# Substitutions in a minibinder against Tat pathway signal protein

Our target is Tat pathway signal protein: MKSRLDHLRATRNALLALGVWTAPALAQAPSPASPLAPLELRLADVGRFAAFVDLGSVQWNGRIARLRVLQVTEGGFKAGADEFWGGWRHEVIDCDARTIAHAGFGSIRAGGREGPVTGDQRPAAPLPAGGVDEAVAKLVCDGWKPFAKVAVAGSVEEAVRIGRPLIETGAEP

Our starting design is this minibinder: MTLTVDATDLDVDASLDDDGRLTVEVYDADGDLLADLDIQVNNSGPPYYFAPFDDDVVITVRRDGDEVTVTVTRRPRRR

Backbone model:
Amino acid sequence: MKSRLDHLRATRNALLALGVWTAPALAQAPSPASPLAPLELRLADVGRFAAFVDLGSVQWNGRIARLRVLQVTEGGFKAGADEFWGGWRHEVIDCDARTIAHAGFGSIRAGGREGPVTGDQRPAAPLPAGGVDEAVAKLVCDGWKPFAKVAVAGSVEEAVRIGRPLIETGAEP
Amino acid sequence: MTLTVDATDLDVDASLDDDGRLTVEVYDADGDLLADLDIQVNNSGPPYYFAPFDDDVVITVRRDGDEVTVTVTRRPRRR
Repeated sequence: MKSRLDHLRATRNALLALGVWTAPALAQAPSPASPLAPLELRLADVGRFAAFVDLGSVQWNGRIARLRVLQVTEGGFKAGADEFWGGWRHEVIDCDARTIAHAGFGSIRAGGREGPVTGDQRPAAPLPAGGVDEAVAKLVCDGWKPFAKVAVAGSVEEAVRIGRPLIETGAEP
Repeated sequence: MTLTVDATDLDVDASLDDDGRLTVEVYDADGDLLADLDIQVNNSGPPYYFAPFDDDVVITVRRDGDEVTVTVTRRPRRR
């Protein structure tokens, strides 16, 4: 009886939500009409590239952060016959030791097609002073936001639109 | 496997073993390390691998069958 009453209360709320959605209760495994949740891509640095931290990707183990950084290229960046928007840098940052390991990279072609992530075997190294890796670490580890007035991008395409003009002008915080 | 390195005005030390492990180290004229990578290059990915790790150096890796081409370019930060 308790599971039926708890089920009826949760089902009453879920049935109202399902009724509003008009989705059939029997068959709806993935919803093909549901929009994907937006990303939260925060600009950390602008230089040769624009680097956006994927805030939703950050996974903590104590003071060690595992995350991905969207690296955005200038317009017209090509390698061979392919044009690229940039790629995902997969990073491991030890906030206490102040080290970074570059764990992998996955390219993003123009139009947003993502290549596979290729792992990198390089060991962790000290964060370089004054570079993109230090800016990312300060944002992630310390809450430093030098580009706080730049809107958080909800998609890779939006981050490309925000980042490329900043690369071309050499924008500063 | 065959390795070709295409770089201008940079000292690039690259090796590719029979198992497809690629190491690349990029040095400037003063001998300072600018960029490196240590990856497994295999056939399961797309024909191009793009790995822009540092602000000044872009390393691209392309595999076409048993041929691996590493291209290294240097583009300083804009001011």

Every structure and binding outcome here is computed rather than measured.

## Round 1

The binder with aspartate 38 to glutamate and phenylalanine 50 to leucine is predicted to badly underperform the baseline, our best design so far. In the baseline, its Asp38 makes backbone hydrogen bonds with the target's Asp120 and Gln121, while its Phe50 nestles against the target's Phe77, Phe84, Gly86 and Phe105. Leucine may fill that aromatic patch poorly, but the variant has no reliable pose to tell us.

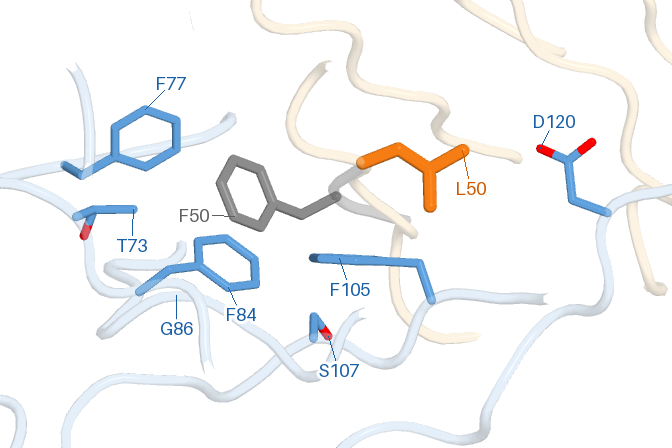
Phenylalanine 50 to leucine on the baseline pose near target Phe77, Phe84 and Phe105, with the old side chain gray, the new orange and target residues blue. Dashes in these pictures mark polar contacts in a single prediction; the text goes by what most predictions agree on, which may be fewer bonds.

## Round 2

Where we change aspartate 36 to arginine and tyrosine 49 to histidine, predicted affinity plunges. The binder's Asp36 forms a salt bridge with target Arg122, and its Tyr49 leans on target Phe105. Arginine facing arginine could turn attraction into repulsion, though the new pose is too uncertain to check.

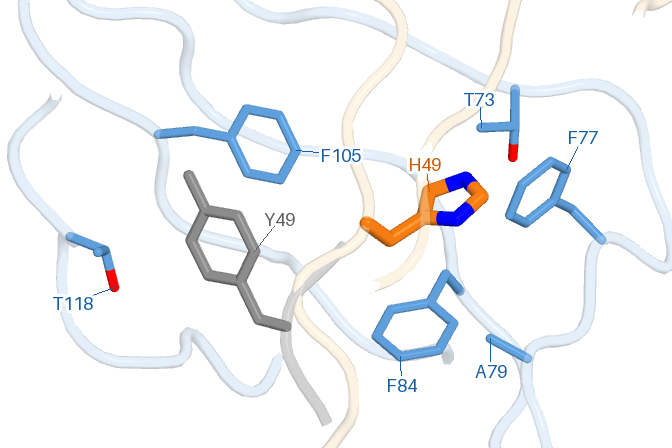
Tyrosine 49 to histidine on the baseline pose, with target Phe77, Phe84 and Phe105.

## Round 3

The computed binding verdict on phenylalanine 50 to glutamine with proline 76 to glutamate: much worsened. The binder's Pro76, in a loop, has no lasting contact to lose. So we suspect position 50, where a polar amide replaces a ring among the target's phenylalanines. No dependable pose emerges.

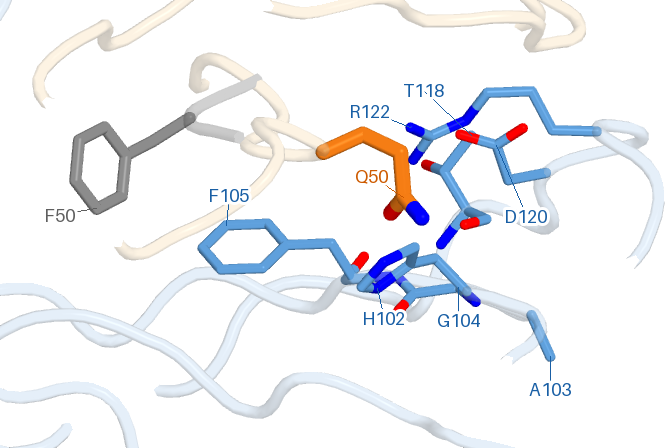
Phenylalanine 50 to glutamine on the baseline pose, with target His102, Phe105 and Arg122.

## Round 4

The binder bearing proline 52 to leucine and valine 58 to asparagine is predicted to stick far worse than the baseline. Its Pro52 rests on the target's Phe49 and Gln71, and its Val58, one strand over, on the target's Arg48, Phe49 and Phe77. Changing both may spoil a shared nonpolar surface, and the model cannot place the variant with confidence.

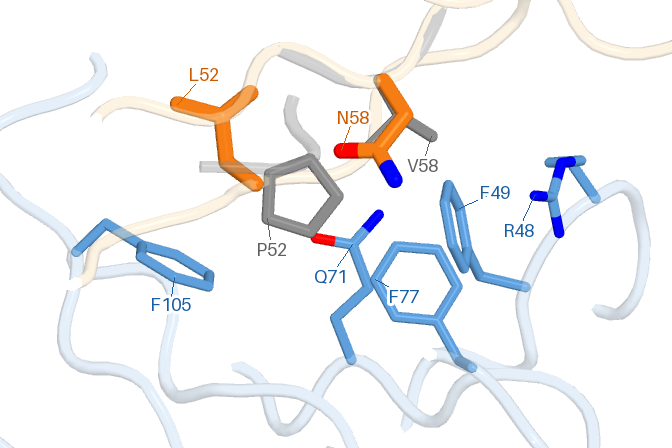
Proline 52 to leucine and valine 58 to asparagine on the baseline pose, with target Arg48, Phe49 and Phe77.

## Round 5

The variant with aspartate 38 to valine and tyrosine 48 to proline is expected to show much weaker binding than the baseline. Its docking is unresolved. Valine removes the charge beside target Gln121, and proline removes the ring lying against target Ala79. Proline also lacks a backbone amide hydrogen, so it may disrupt the binder's strand.

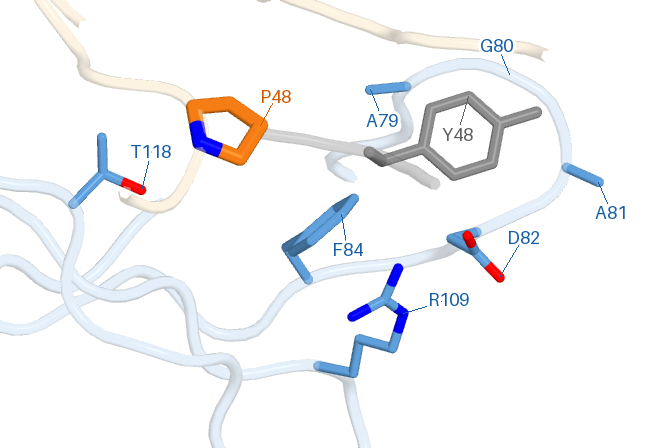
Tyrosine 48 to proline on the baseline pose, with target Ala79, Asp82 and Phe84.

## Round 6

According to the structural model, leucine 37 to alanine with alanine 51 to isoleucine greatly decreases binding. The binder's Leu37 only grazes target Asp120 and Arg122, and its Ala51 has no consistent contact. Those contacts don't explain why the pose becomes uncertain.

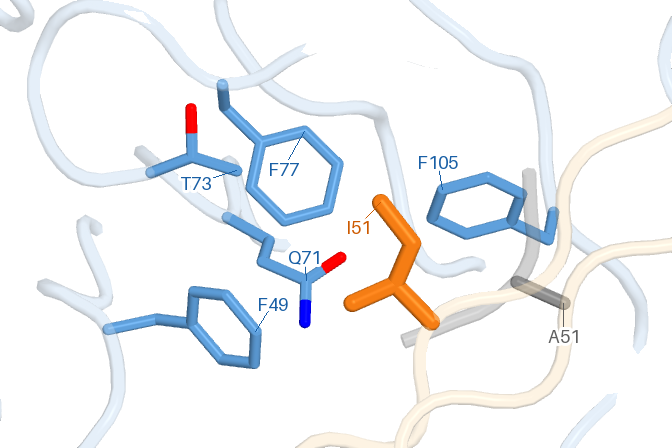
Alanine 51 to isoleucine, with target Phe49, Gln71 and Phe105.

## Round 7

The binder with aspartate 36 to leucine and tyrosine 49 to proline is predicted to fall far short of the baseline. Leucine cannot keep the salt bridge to target Arg122, and proline takes away the ring on target Phe105 while probably straining the binder's strand. Either could be why no convincing complex appears.

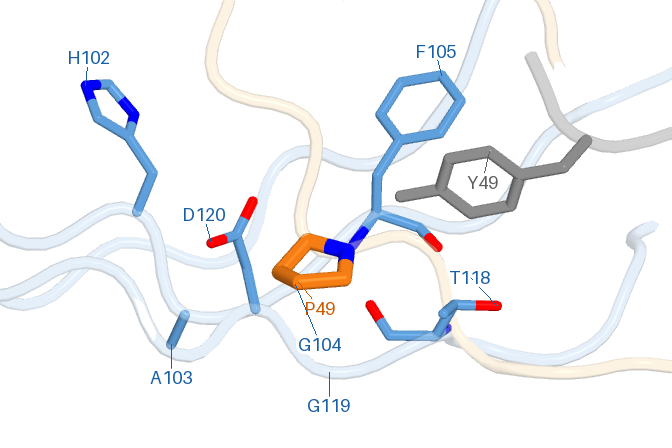
Tyrosine 49 to proline on the baseline pose, with target Gly104, Phe105 and Thr118.

## Round 8

Where we change glycine 45 to lysine and aspartate 55 to alanine, modelled affinity drops steeply. Both sit in binder loops: Gly45 makes no regular contact, and Asp55 lies near the like-charged target Asp45. Removing that repulsion sounds helpful, yet we get no trustworthy pose. Perhaps the loops need these residues for their shape.

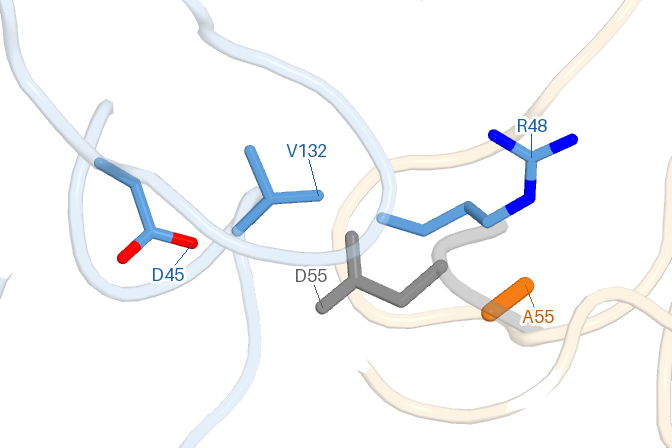
Aspartate 55 to alanine on the baseline pose, with target Asp45, Arg48 and Val132.

## Round 9

The predicted binding verdict on leucine 37 to alanine with alanine 51 to asparagine: sharply worsened. Again the placement is uncertain, and neither binder position has much contact to lose. Notice that this round shares Ala37 with round 6. Leu37 may support the binder's own fold, although we never see it changed alone.

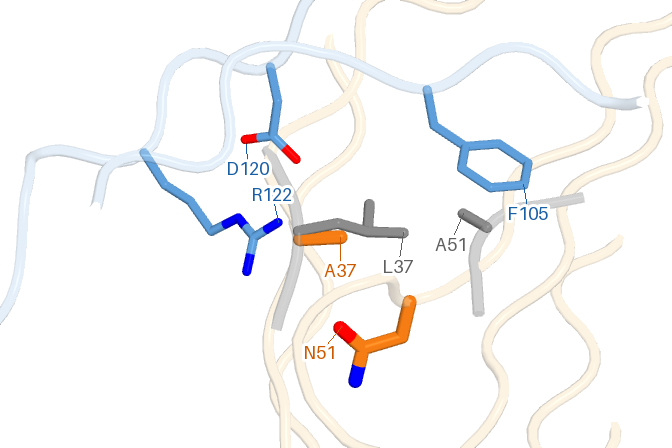
Alanine 51 to asparagine and leucine 37 to alanine on the baseline pose, with target Phe105, Asp120 and Arg122.

## Round 10

The binder bearing glutamine 40 to asparagine and proline 47 to valine is predicted to stick better than the baseline. Its Asn40 brushes target Thr118 and Gly119, just as glutamine does. But where its Pro47 merely skims target Arg109, Val47 sits against target Phe84. Valine suits both a strand and an aromatic neighbor, which could explain the gain, though we cannot separate the substitutions. Both carry forward into our new baseline.

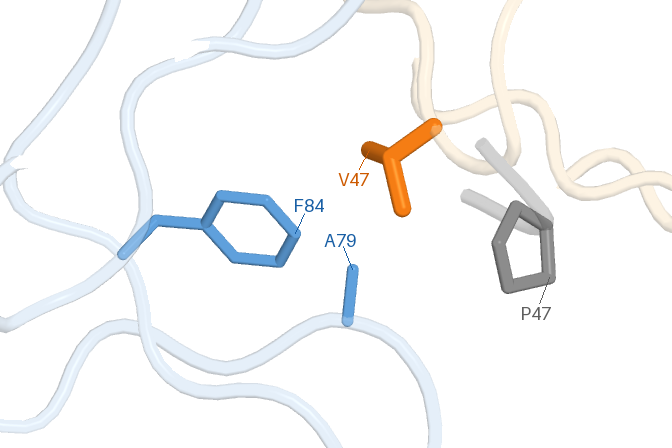
Proline 47 to valine, with the old binder laid onto the new pose beside target Ala79 and Phe84.

## Round 11

The variant with asparagine 43 to phenylalanine and tyrosine 49 to histidine is expected to bind more weakly than the baseline. Its Phe43, in a loop, hardly reaches target Thr118. Its His49 keeps tyrosine's contact with target Phe105 and adds a hydrogen bond to Thr118, but loses target Phe49. Elsewhere, binder Phe50 gains target Gly86, and binder Arg78 pairs with target Glu74. These additions apparently fail to offset a smaller ring at 49 or an exposed hydrophobic one at 43.

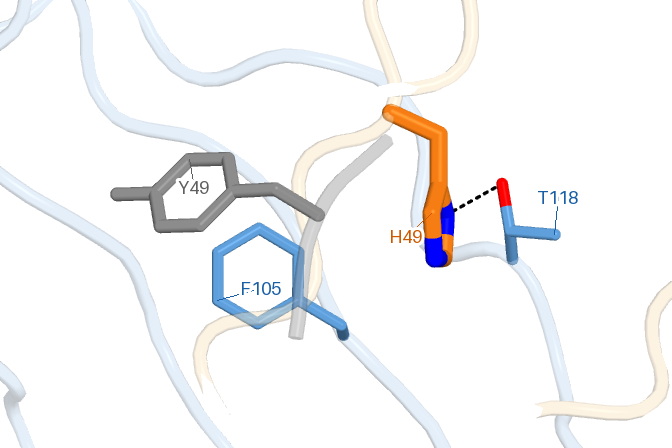
Tyrosine 49 to histidine, with the old binder laid onto the new pose beside target Phe105 and Thr118.

## Round 12

According to the structural model, phenylalanine 50 to tyrosine with aspartate 56 to glutamate decreases binding. In this baseline's pose, binder Phe50 lies against target Arg122, away from its original aromatic patch. Tyr50 keeps that contact, adds a hydrogen bond to Arg122 and reaches target His102. The binder's Glu56 gains a backbone hydrogen bond with target Arg48, and its Tyr49 meets target Phe84. Added contacts leave this loss unexplained.

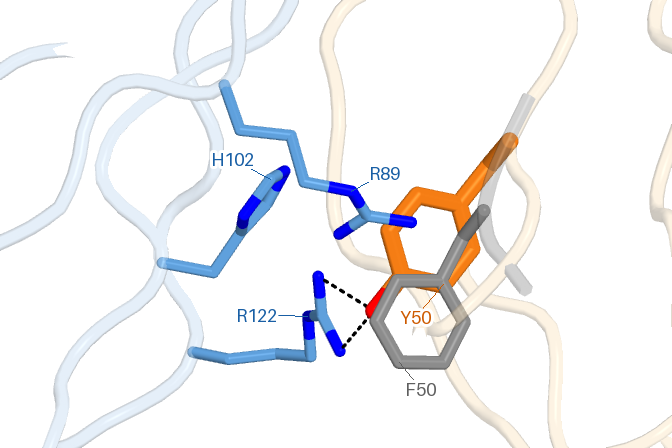
Phenylalanine 50 to tyrosine, with target Arg89, His102 and Arg122.

## Round 13

The binder with isoleucine 39 to histidine and arginine 75 to alanine is predicted to underperform the baseline by a wide margin. Its Ile39 sits snugly against target Thr118 and Asp120, a fit that a polar ring may not reproduce. Its Arg75 touches the like-charged target Arg48 but also forms a salt bridge with target Glu74, so alanine gives up attraction along with repulsion. The variant finds no credible pose.

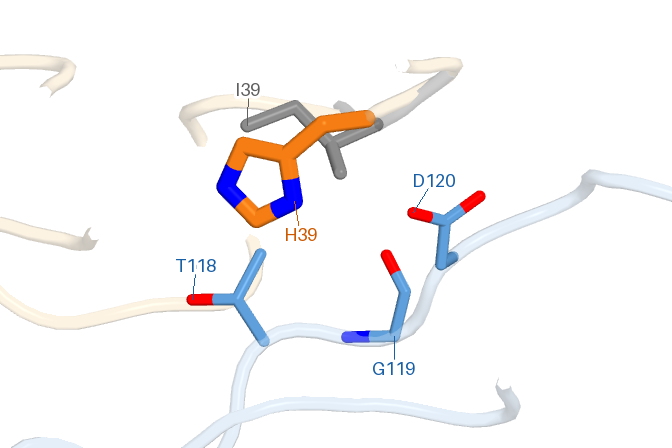
Isoleucine 39 to histidine on the baseline pose, with target Thr118, Gly119 and Asp120.

## Round 14

Where we change asparagine 40 to tryptophan and valine 58 to arginine, computed affinity falls heavily, and the docking becomes unclear. Tryptophan adds bulk where the binder only just meets target Thr118 and Gly119. Arginine brings charge where binder Val58 contacts target Phe49 and Phe77. Together with round 4, this suggests that position 58 prefers a nonpolar side chain.

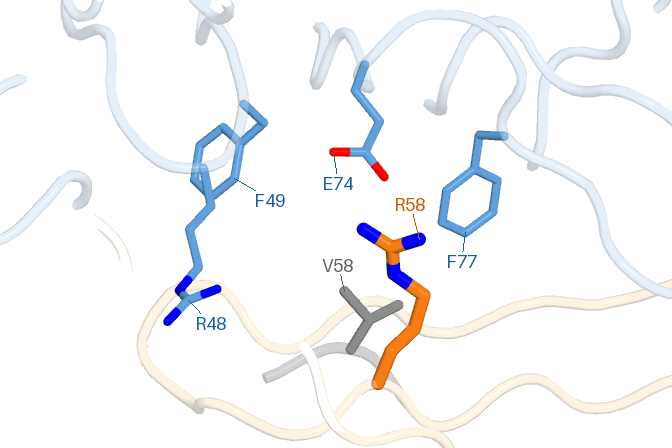
Valine 58 to arginine, with target Arg48, Phe49, Glu74 and Phe77.

## Round 15

The modelled binding verdict on aspartate 38 to valine with alanine 51 to glycine: greatly worsened. This time we have a pose to read. The binder's Val38 touches target Arg122, but the backbone hydrogen bonds with target Asp120 and Gln121 are gone. Its Gly51 retains only a trace of alanine's contact with target Phe49, and its Val58 loses that residue too. The binder's Phe50 picks up target Phe49, and its Tyr49 hydrogen-bonds to target Arg89. We may be seeing a shifted interface that poorly replaces the backbone pairing.

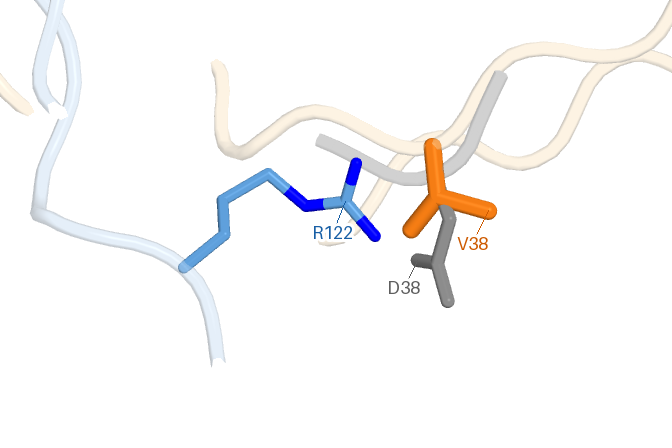
Aspartate 38 to valine, with the old binder laid onto the new pose beside target Arg122.

## Round 16

The binder bearing tyrosine 49 to histidine and aspartate 54 to histidine is predicted to stick much worse than the baseline. No firm pose results. Its Asp54 has no persistent contact in this baseline, whereas its Tyr49 touches target Phe49 and Phe105. Histidine at 49 accompanies losses in rounds 2 and 11 as well, hinting that the larger ring matters.

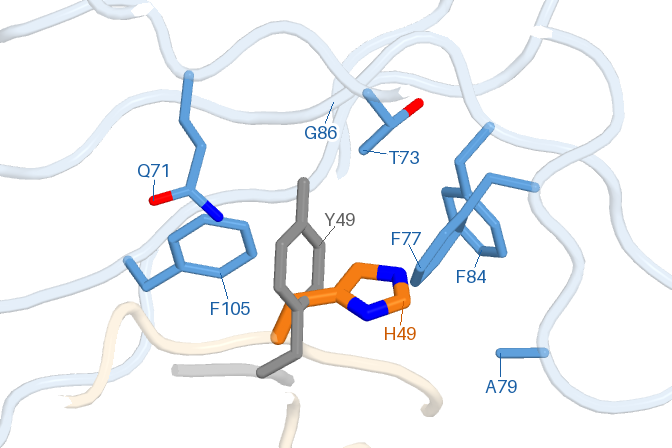
Tyrosine 49 to histidine on the baseline pose, with target Phe77, Phe84 and Phe105.

## Round 17

The variant with alanine 51 to isoleucine and phenylalanine 53 to alanine is expected to show far stronger binding than the baseline. Locally, contact is thin. Binder Ile51 only grazes target Phe49, Gln71 and Arg89, where alanine rests on Phe49, and Ala53 gives up a faint touch on target Val132.

Now look at the neighbors. Binder Tyr49 gains target Gly104, while binder Phe50 gains a backbone hydrogen bond with target Gln71 and sits in the aromatic patch beside target Gly86. The pair may let this strand seat better. Since Ile51 also appears in round 6's loss, we cannot credit it alone. Both substitutions join the baseline.

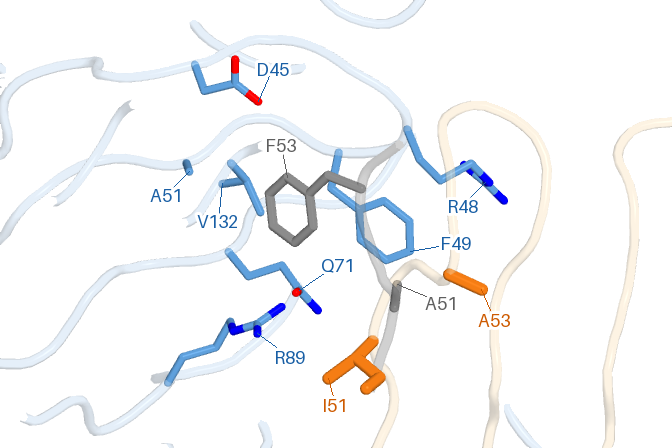
Alanine 51 to isoleucine and phenylalanine 53 to alanine, with target Phe49, Gln71, Arg89 and Val132.

## Round 18

According to the structural model, tyrosine 48 to histidine with phenylalanine 50 to tyrosine strongly decreases binding. The binder's Tyr48 lies against target Ala79 and Phe84 and hydrogen-bonds to target Asp82, a span histidine may be too short to cover. Its Phe50 is enclosed by target Thr73, Phe77, Phe84, Gly86, Phe105 and Ser107, perhaps leaving little room for a hydroxyl. Without a secure pose, both explanations remain tentative.

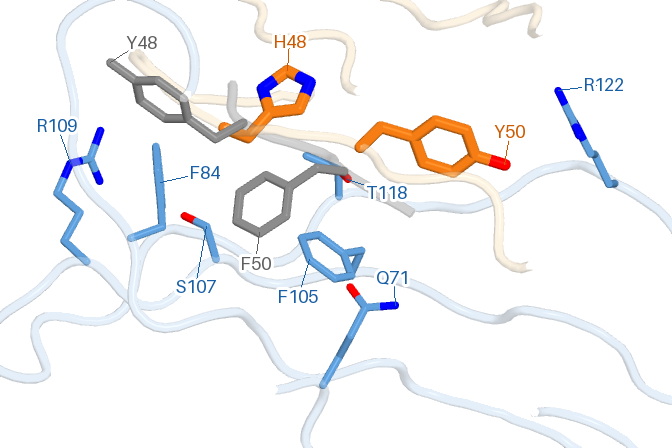
Phenylalanine 50 to tyrosine and tyrosine 48 to histidine, with target Gln71, Phe84, Phe105 and Ser107.

## What this target wants

Our best design comes from round 17: MTLTVDATDLDVDASLDDDGRLTVEVYDADGDLLADLDINVNNSGPVYYFIPADDDVVITVRRDGDEVTVTVTRRPRRR

It carries Asn40, Val47, Ile51 and Ala53, has a confidently modelled interface, and is predicted to bind far better than the starting design.

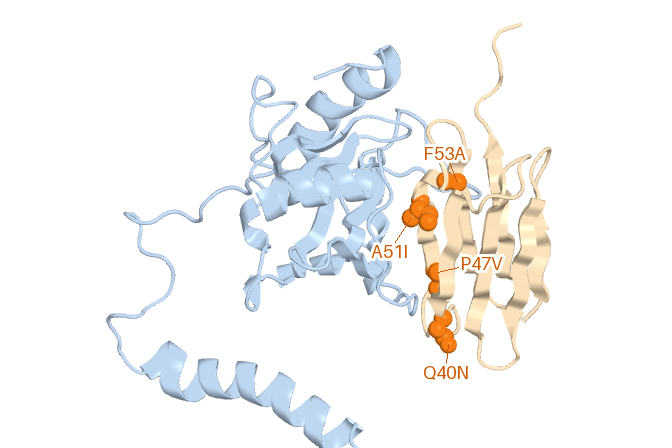
The final complex, with the target pale blue, the binder pale orange and side chains that differ from the start as orange spheres.

The predictions favor an aromatic stretch on one binder strand: Tyr48 reaching target Phe84 and Asp82, Tyr49 lying on target Phe105 and hydrogen-bonding to Asp120, and Phe50 among the target's phenylalanines. Nearby, they favor compact nonpolar residues, with Val47 now against target Thr118, and Pro52 and Val58 against target Arg48 and Phe49. Ile51 and Ala53 are favored as a pair, probably for how they seat the strand.

On another binder strand, the predictions favor Asp36 for its salt bridge with target Arg122, Asp38 pairing backbones with target Gln121, and Ile39 against target Thr118 through Asp120.

They discourage proline at binder positions 48 and 49, histidine in place of either tyrosine, replacing Phe50 even with tyrosine, polar or charged residues at 58, losing either aspartate, and trimming Leu37. Because substitutions always come in pairs here, each preference is an inference. And as rounds 11 and 12 show, an extra hydrogen bond does not guarantee better predicted binding.